Interviewer: The target is an HMA domain-containing protein from Corynebacterium, possibly a single domain of it: MQKTYTLHGTLNDFSRENLITQVSELPGMQGAELAQSEKASNEWTLEVTGELISDEWIEGTVESAGLVVNEDD

The starting binder is an antibody Fv: VH: QVQLVESGGGLIQPGGSLRLSCAASGFTISDYWMSWVRQAPGKGLEWVSVILWRGSISYADSVKGRFTISRDNSKNTLYLQMNSLRAEDTAVYYCARLGGLGDDGDYWGQGTLVTVSS VL: QSALTQPPSASGSPGQSVTISCTGTSSDVGRLRLVSWYQQHPGKAPKLMIYEVSKRASGVPDRFSGSKSGNTASLTVSGLQAEDEADYYCSSLVFPNFSVVFGGGTKLTVL

Here is the predicted structure of the unmutated complex.
């Protein structure tokens, strides 16, 4: 299963690699990729691959890094 | 069948050290978050430490600098090295694979008693 | 002084419903995104009943339910039975280090 989150914000004391590592530690995660928008430095795309992906686990993790999951339009 | 078996508890003087072991069977411990949780006699549960499946570690403030969680993947065994023991560390220590993580159950050992008394 | 506060006791008669509260008292746990509930009978290890606020663990009957509102999570046991007499603990995951906080526990008595 693969899921994509669009995120907004500026990473606080976290690096990209720290956030990727934390997401990869979440239950059922097999992989994570984080990309920063070329057009808007405060916009990000997080792609996760796993078997039972919980929005609450993802949201809690990215918020602690200074990012917020964008709502769908 | 998943099983967790703790050992290594006993009576120790304040300031002493013990190492707890938790032998796991029925699953590979490096694929899961593994935790230690303790319970003082007649008291509630207190989380002690976790090792995440990629190796990141966290401790409760009450044990930081004194306790070390580790695992030996070749023996499928989790450890808790406890140094500078205090009377307030007296508890049953549980090894746990806490649930709700791609699996809708948890697994706990039966616990091993550590008594810190002079 | 746990960051999660539970009443020390609760009681009900067979067939009734009982609700046990779990209130976050600090910013670390006040969002209650990942609350679990554990049942513990005397002399036994705890058993997971509810995870992620409202999901039942495997083999847990549907008379156990979980919810939250604001900074308070609740465990409701309906159709109360004698075997439900136990200690109940809530727990919450704390970000970013994935530490865990347990509430102080609630002794549920079936009258």

Where do they meet?

Designer: The heavy chain sits against target S24 and E25, on a helix, and the loop carrying P27. The light chain covers target Q22 and a helix bearing W57 and the acidic E56, E59 and E63. Numbering is sequential along each chain, and residues not marked heavy or light are the target's. All structures and outcomes here are computed, so real binding may differ.

Interviewer: Is heavy R54H + light F95T harmful or helpful?

Designer: Harmful, in the prediction. Heavy R54 hydrogen-bonds to the S24 backbone and to E25, while light F95 lies against G60 and T61. The mutant cannot be placed reliably, so neither substitution can be singled out.

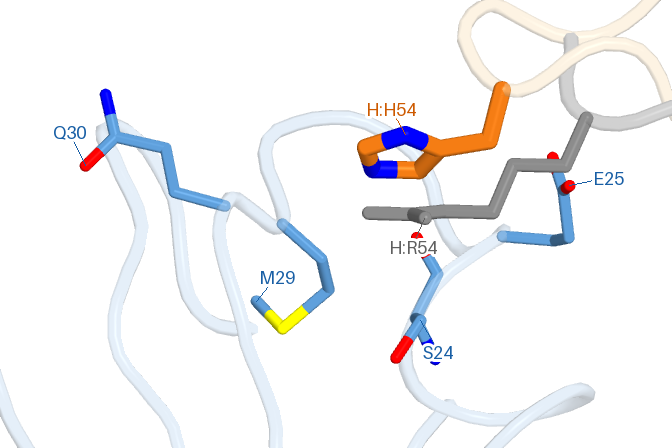
Heavy R54H near target S24, E25, M29 and Q30, with the old side chain gray, the new one orange and target residues blue. The close-ups each come from a single predicted structure, whose polar contacts are dashed; the text follows the consensus of the predictions, so the two can differ.

Interviewer: Is light R33H bad news for binding?

Designer: Neither good nor bad, as modelled. This CDR-L1 arginine forms salt bridges with E56, E59 and E63. Histidine lies against the same residues and hydrogen-bonds to E56 and E63, which may compensate.

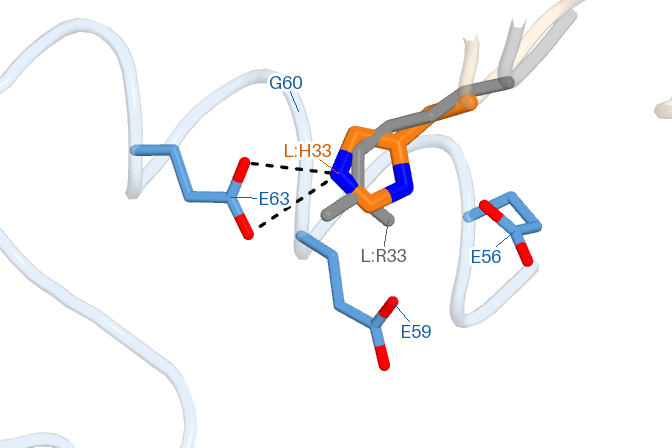
Light R33H beside target E56, E59, G60 and E63.

Interviewer: Does heavy L52R + light R33L lose or gain affinity?

Designer: Neither is predicted. Heavy 52 goes from packing against E25 to a salt bridge with it. Light L33 only grazes the acidic helix, and light E52 comes close to the like-charged E56, but light R31 picks up E59. Gains and losses may cancel.

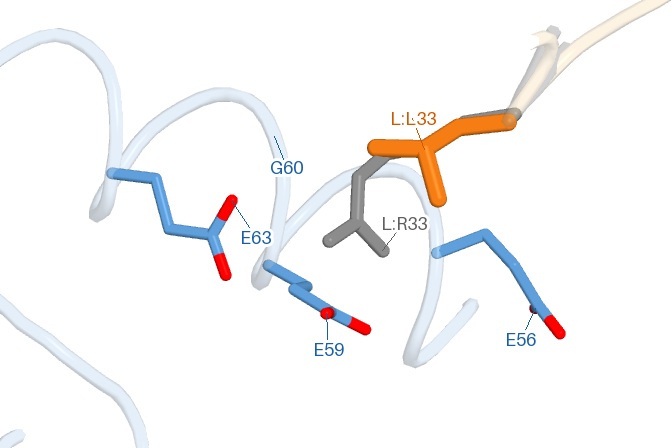
Light R33L beside target E56, E59, G60 and E63.

Interviewer: Is binding preserved with heavy W53T?

Designer: Essentially, the model says. This CDR-H2 tryptophan hydrogen-bonds to the E25 backbone and rests on E25 and M29. Threonine hardly reaches E25, so the large ring seems dispensable.

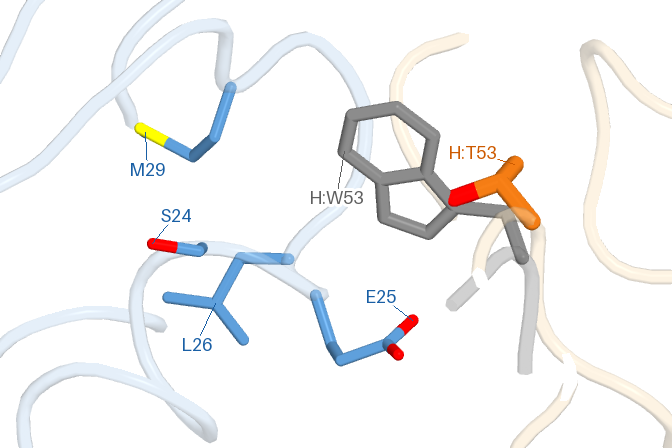
Heavy W53T near target S24, E25, L26 and M29.

Interviewer: Does heavy W53Y + light F98T help or harm?

Designer: It is predicted to harm. No dependable pose emerges, so the new contacts are unknown. Since heavy 53 tolerates threonine, I suspect the loss of light F98's ring against Q22 and L26, but that substitution isn't isolated.

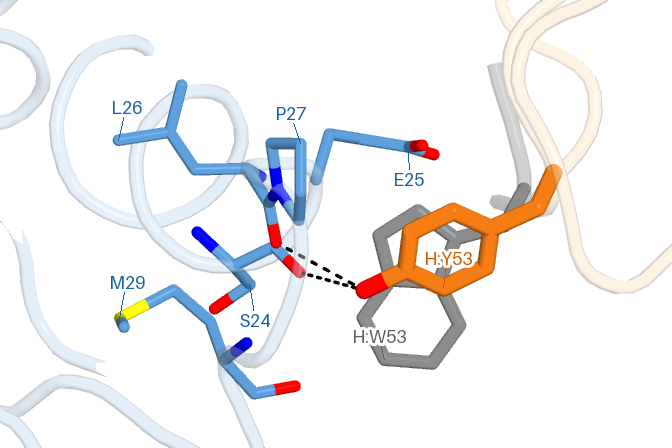
Heavy W53Y near target S24, E25, L26, P27 and M29.

Interviewer: Is heavy W53N + light R31H good news or bad?

Designer: Neither, by the prediction. Asparagine only brushes the stretch around E25, and light H31 loses the salt bridge to E63. New contacts may offset that: heavy R54 bonds to the Q30 backbone, heavy S56 meets E25 and heavy L101 meets S54.

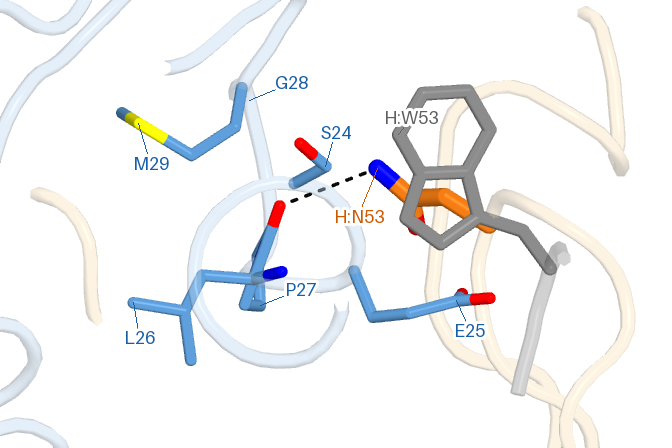
Heavy W53N along target S24 through M29.

Interviewer: Does affinity rise or fall with light F95Y + F98Y?

Designer: Computed affinity stays about level. Both CDR-L3 rings keep their packing. Light Y95 also reaches S64, and light Y98 adds hydrogen bonds to T61 and the Q22 backbone. Such bonds may merely replace bonds to water.

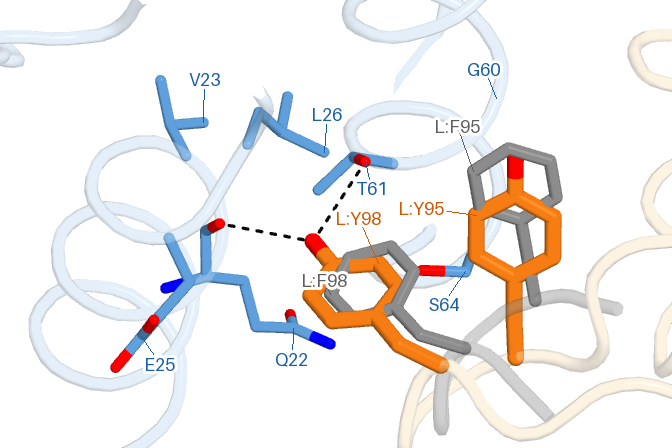
Light F95Y + F98Y near target Q22, L26, G60, T61 and S64.

Interviewer: Does binding survive heavy L101F + light R31K?

Designer: Yes, it is expected to be essentially unchanged. Phenylalanine in CDR-H3 covers P27 and W57 as leucine does, and lysine keeps the salt bridge to E63. Nothing so far is carried forward, so the start remains the working design.

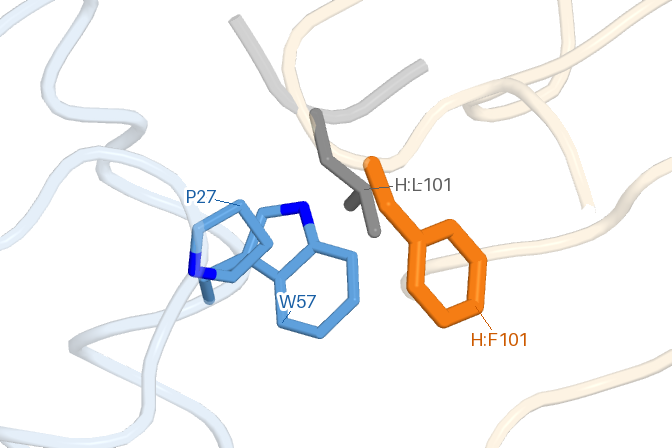
Heavy L101F against target P27 and W57.

Interviewer: Is light P96S harmful or helpful?

Designer: Helpful, in the prediction, and it enters the working design. Serine gives up proline's contact with F14 but keeps the backbone hydrogen bond to Q22. Light F95 now reaches W57 and the heavy S56 backbone bonds to E25, although light E52 loses its bond to S54. Releasing proline's constraint may let the binder settle differently.

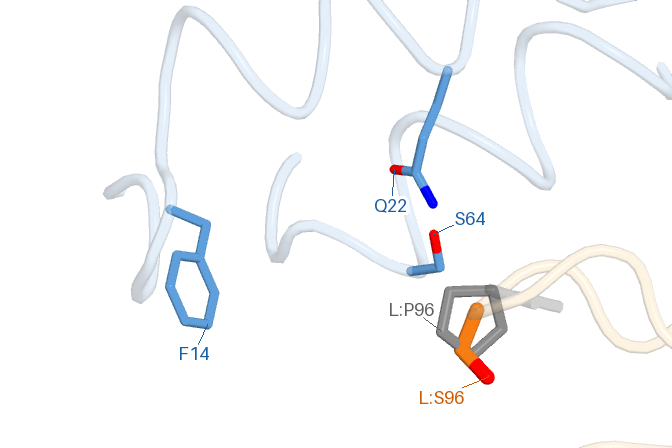
Light P96S near target F14, Q22 and S64.

Interviewer: Is heavy L52Y + light S96T bad news?

Designer: Yes, predicted binding falls. Tyrosine scarcely meets E25, where leucine packs, and threonine loses the backbone bond to Q22. The heavy S56 bond to E25 goes too. Either the bulky ring or the branched threonine might disturb the fit.

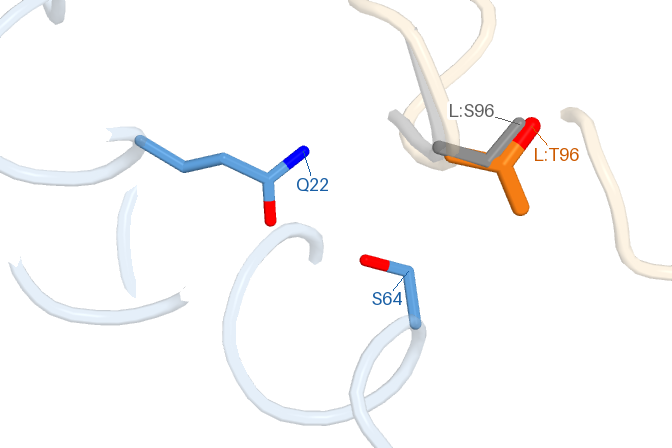
Light S96T near target Q22 and S64.

Interviewer: Does heavy W53M + G99Y lose or gain affinity?

Designer: It gains predicted affinity and becomes the working design. Methionine gives up tryptophan's contacts with S24, G28 and M29, but packs on E25 and bonds to it through its own backbone. Heavy G99 has no lasting contact, whereas tyrosine lies against W57, which heavy L101 leaves. That aromatic contact is a plausible cause, though the substitutions come together.

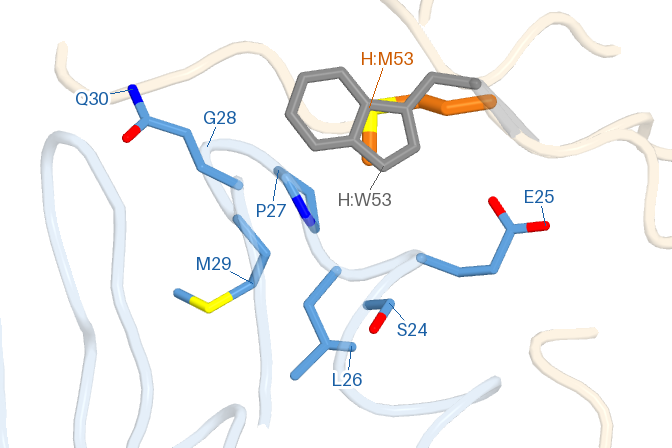
Heavy W53M along target S24 through Q30.

Interviewer: Is binding preserved with heavy W33L?

Designer: No, modelled binding is greatly reduced. This CDR-H1 tryptophan hydrogen-bonds to the E25 backbone and spans E25, L26, P27 and W57. Leucine has no side-chain donor and keeps only P27. Heavy M53 and S56 also lose their backbone bonds to E25, suggesting that the indole anchors this whole region.

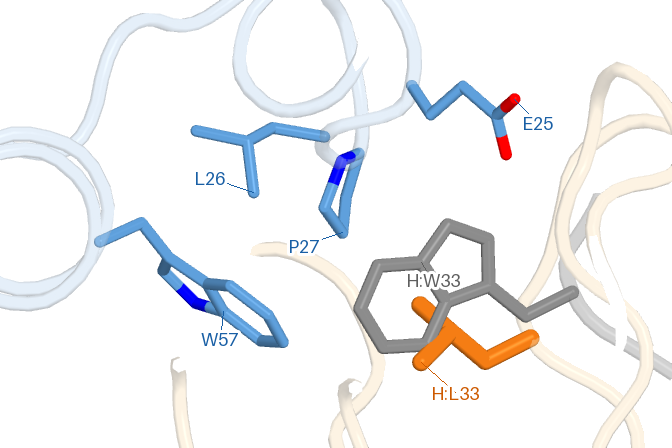
Heavy W33L against target E25, L26, P27 and W57.

Interviewer: Does heavy Y99P help or harm?

Designer: It is predicted to harm. Proline loses the contact with W57 and only skims P27. Heavy L101 shifts onto I53 and S54, and heavy S56 loses its bond to E25. The missing aromatic ring may be responsible, as may proline's constraint on the loop.

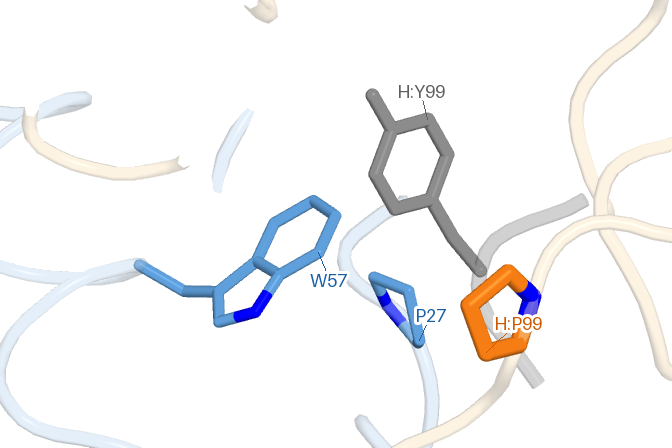
Heavy Y99P near target P27 and W57.

Interviewer: Is heavy M53W + Y99F bad news?

Designer: Neither good nor bad, as computed. Tryptophan regains a hydrogen bond to the S24 backbone, and phenylalanine meets W57 as tyrosine does. This suggests that the hydroxyl is optional, and that the earlier gain owes more to a ring at heavy 99 than to methionine.

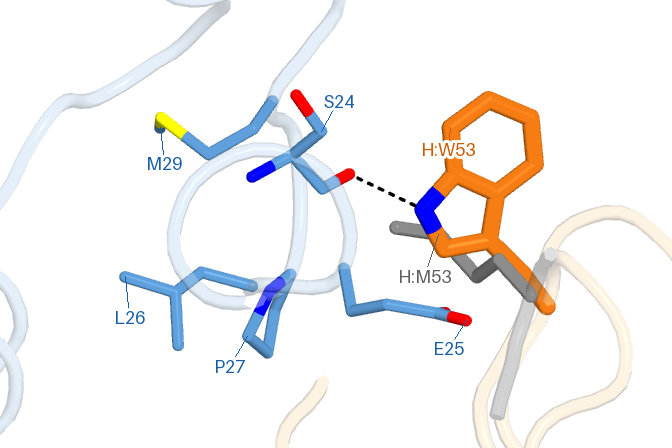
Heavy M53W near target S24, E25, L26, P27 and M29.

Interviewer: Does heavy L101F alone lose or gain affinity against the working design?

Designer: Neither is expected. Leucine here lies against target G28, E51 and L52, and phenylalanine keeps G28 and E51. The larger hydrophobic group seems to find nothing more to grip.

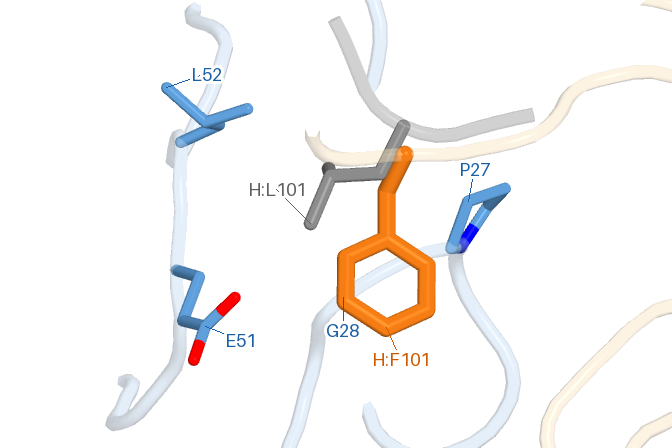
Heavy L101F near target P27, G28, E51 and L52.

Interviewer: Is binding preserved with heavy D103P + light R31K?

Designer: Preserved and improved, in the prediction, so both are kept. Lysine retains the salt bridge to E63, and neither residue at heavy 103 steadily touches the target. Packing appears between heavy M53 and P27, heavy L101 and I53, and light R33 and E56. Proline might shape CDR-H3, or removing aspartate might suit an acidic target, but direct contacts don't explain the gain and neither substitution is isolated.

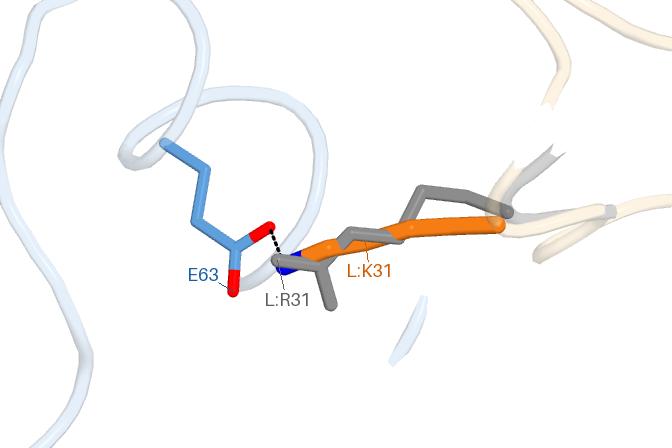
Light R31K beside target E63.

Interviewer: Which design comes out best?

Designer: That one, with heavy W53M + G99Y + D103P and light R31K + P96S. Its modelled interface is confident, and it is predicted to bind far better than the start: VH: QVQLVESGGGLIQPGGSLRLSCAASGFTISDYWMSWVRQAPGKGLEWVSVILMRGSISYADSVKGRFTISRDNSKNTLYLQMNSLRAEDTAVYYCARLYGLGPDGDYWGQGTLVTVSS VL: QSALTQPPSASGSPGQSVTISCTGTSSDVGKLRLVSWYQQHPGKAPKLMIYEVSKRASGVPDRFSGSKSGNTASLTVSGLQAEDEADYYCSSLVFSNFSVVFGGGTKLTVL

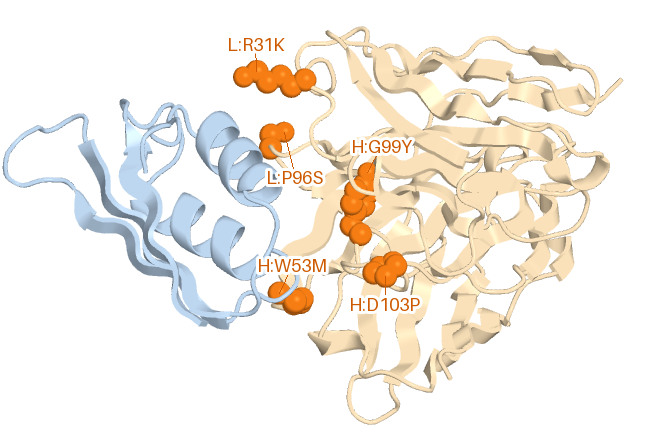
The final complex, target pale blue and binder pale orange, with side chains that differ from the start as orange spheres.

Interviewer: What does this target want from a binder?

Designer: The predictions favor tryptophan at heavy 33, bridging the E25 backbone, P27 and W57, and an aromatic ring at heavy 99 against W57. Heavy 53 to 56 hold E25 through backbone hydrogen bonds, with arginine at heavy 54 also reaching S24 and Q30. The side chain at heavy 53 can vary widely, and heavy 101 takes leucine or phenylalanine.

On the light chain, they favor serine at 96, bonding to Q22 through its backbone, and phenylalanine or tyrosine at 95 and 98. Light L34 and L93 add hydrophobic cover for W57. Positive residues at light 31 and 33 complement the acidic helix, though either can be replaced.

The clearest things to avoid are leucine at heavy 33 and proline at heavy 99. The predictions also disfavor heavy L52Y + light S96T and the mutants that trade light F95 or F98 for threonine, though each of those carries a second substitution that may share the blame.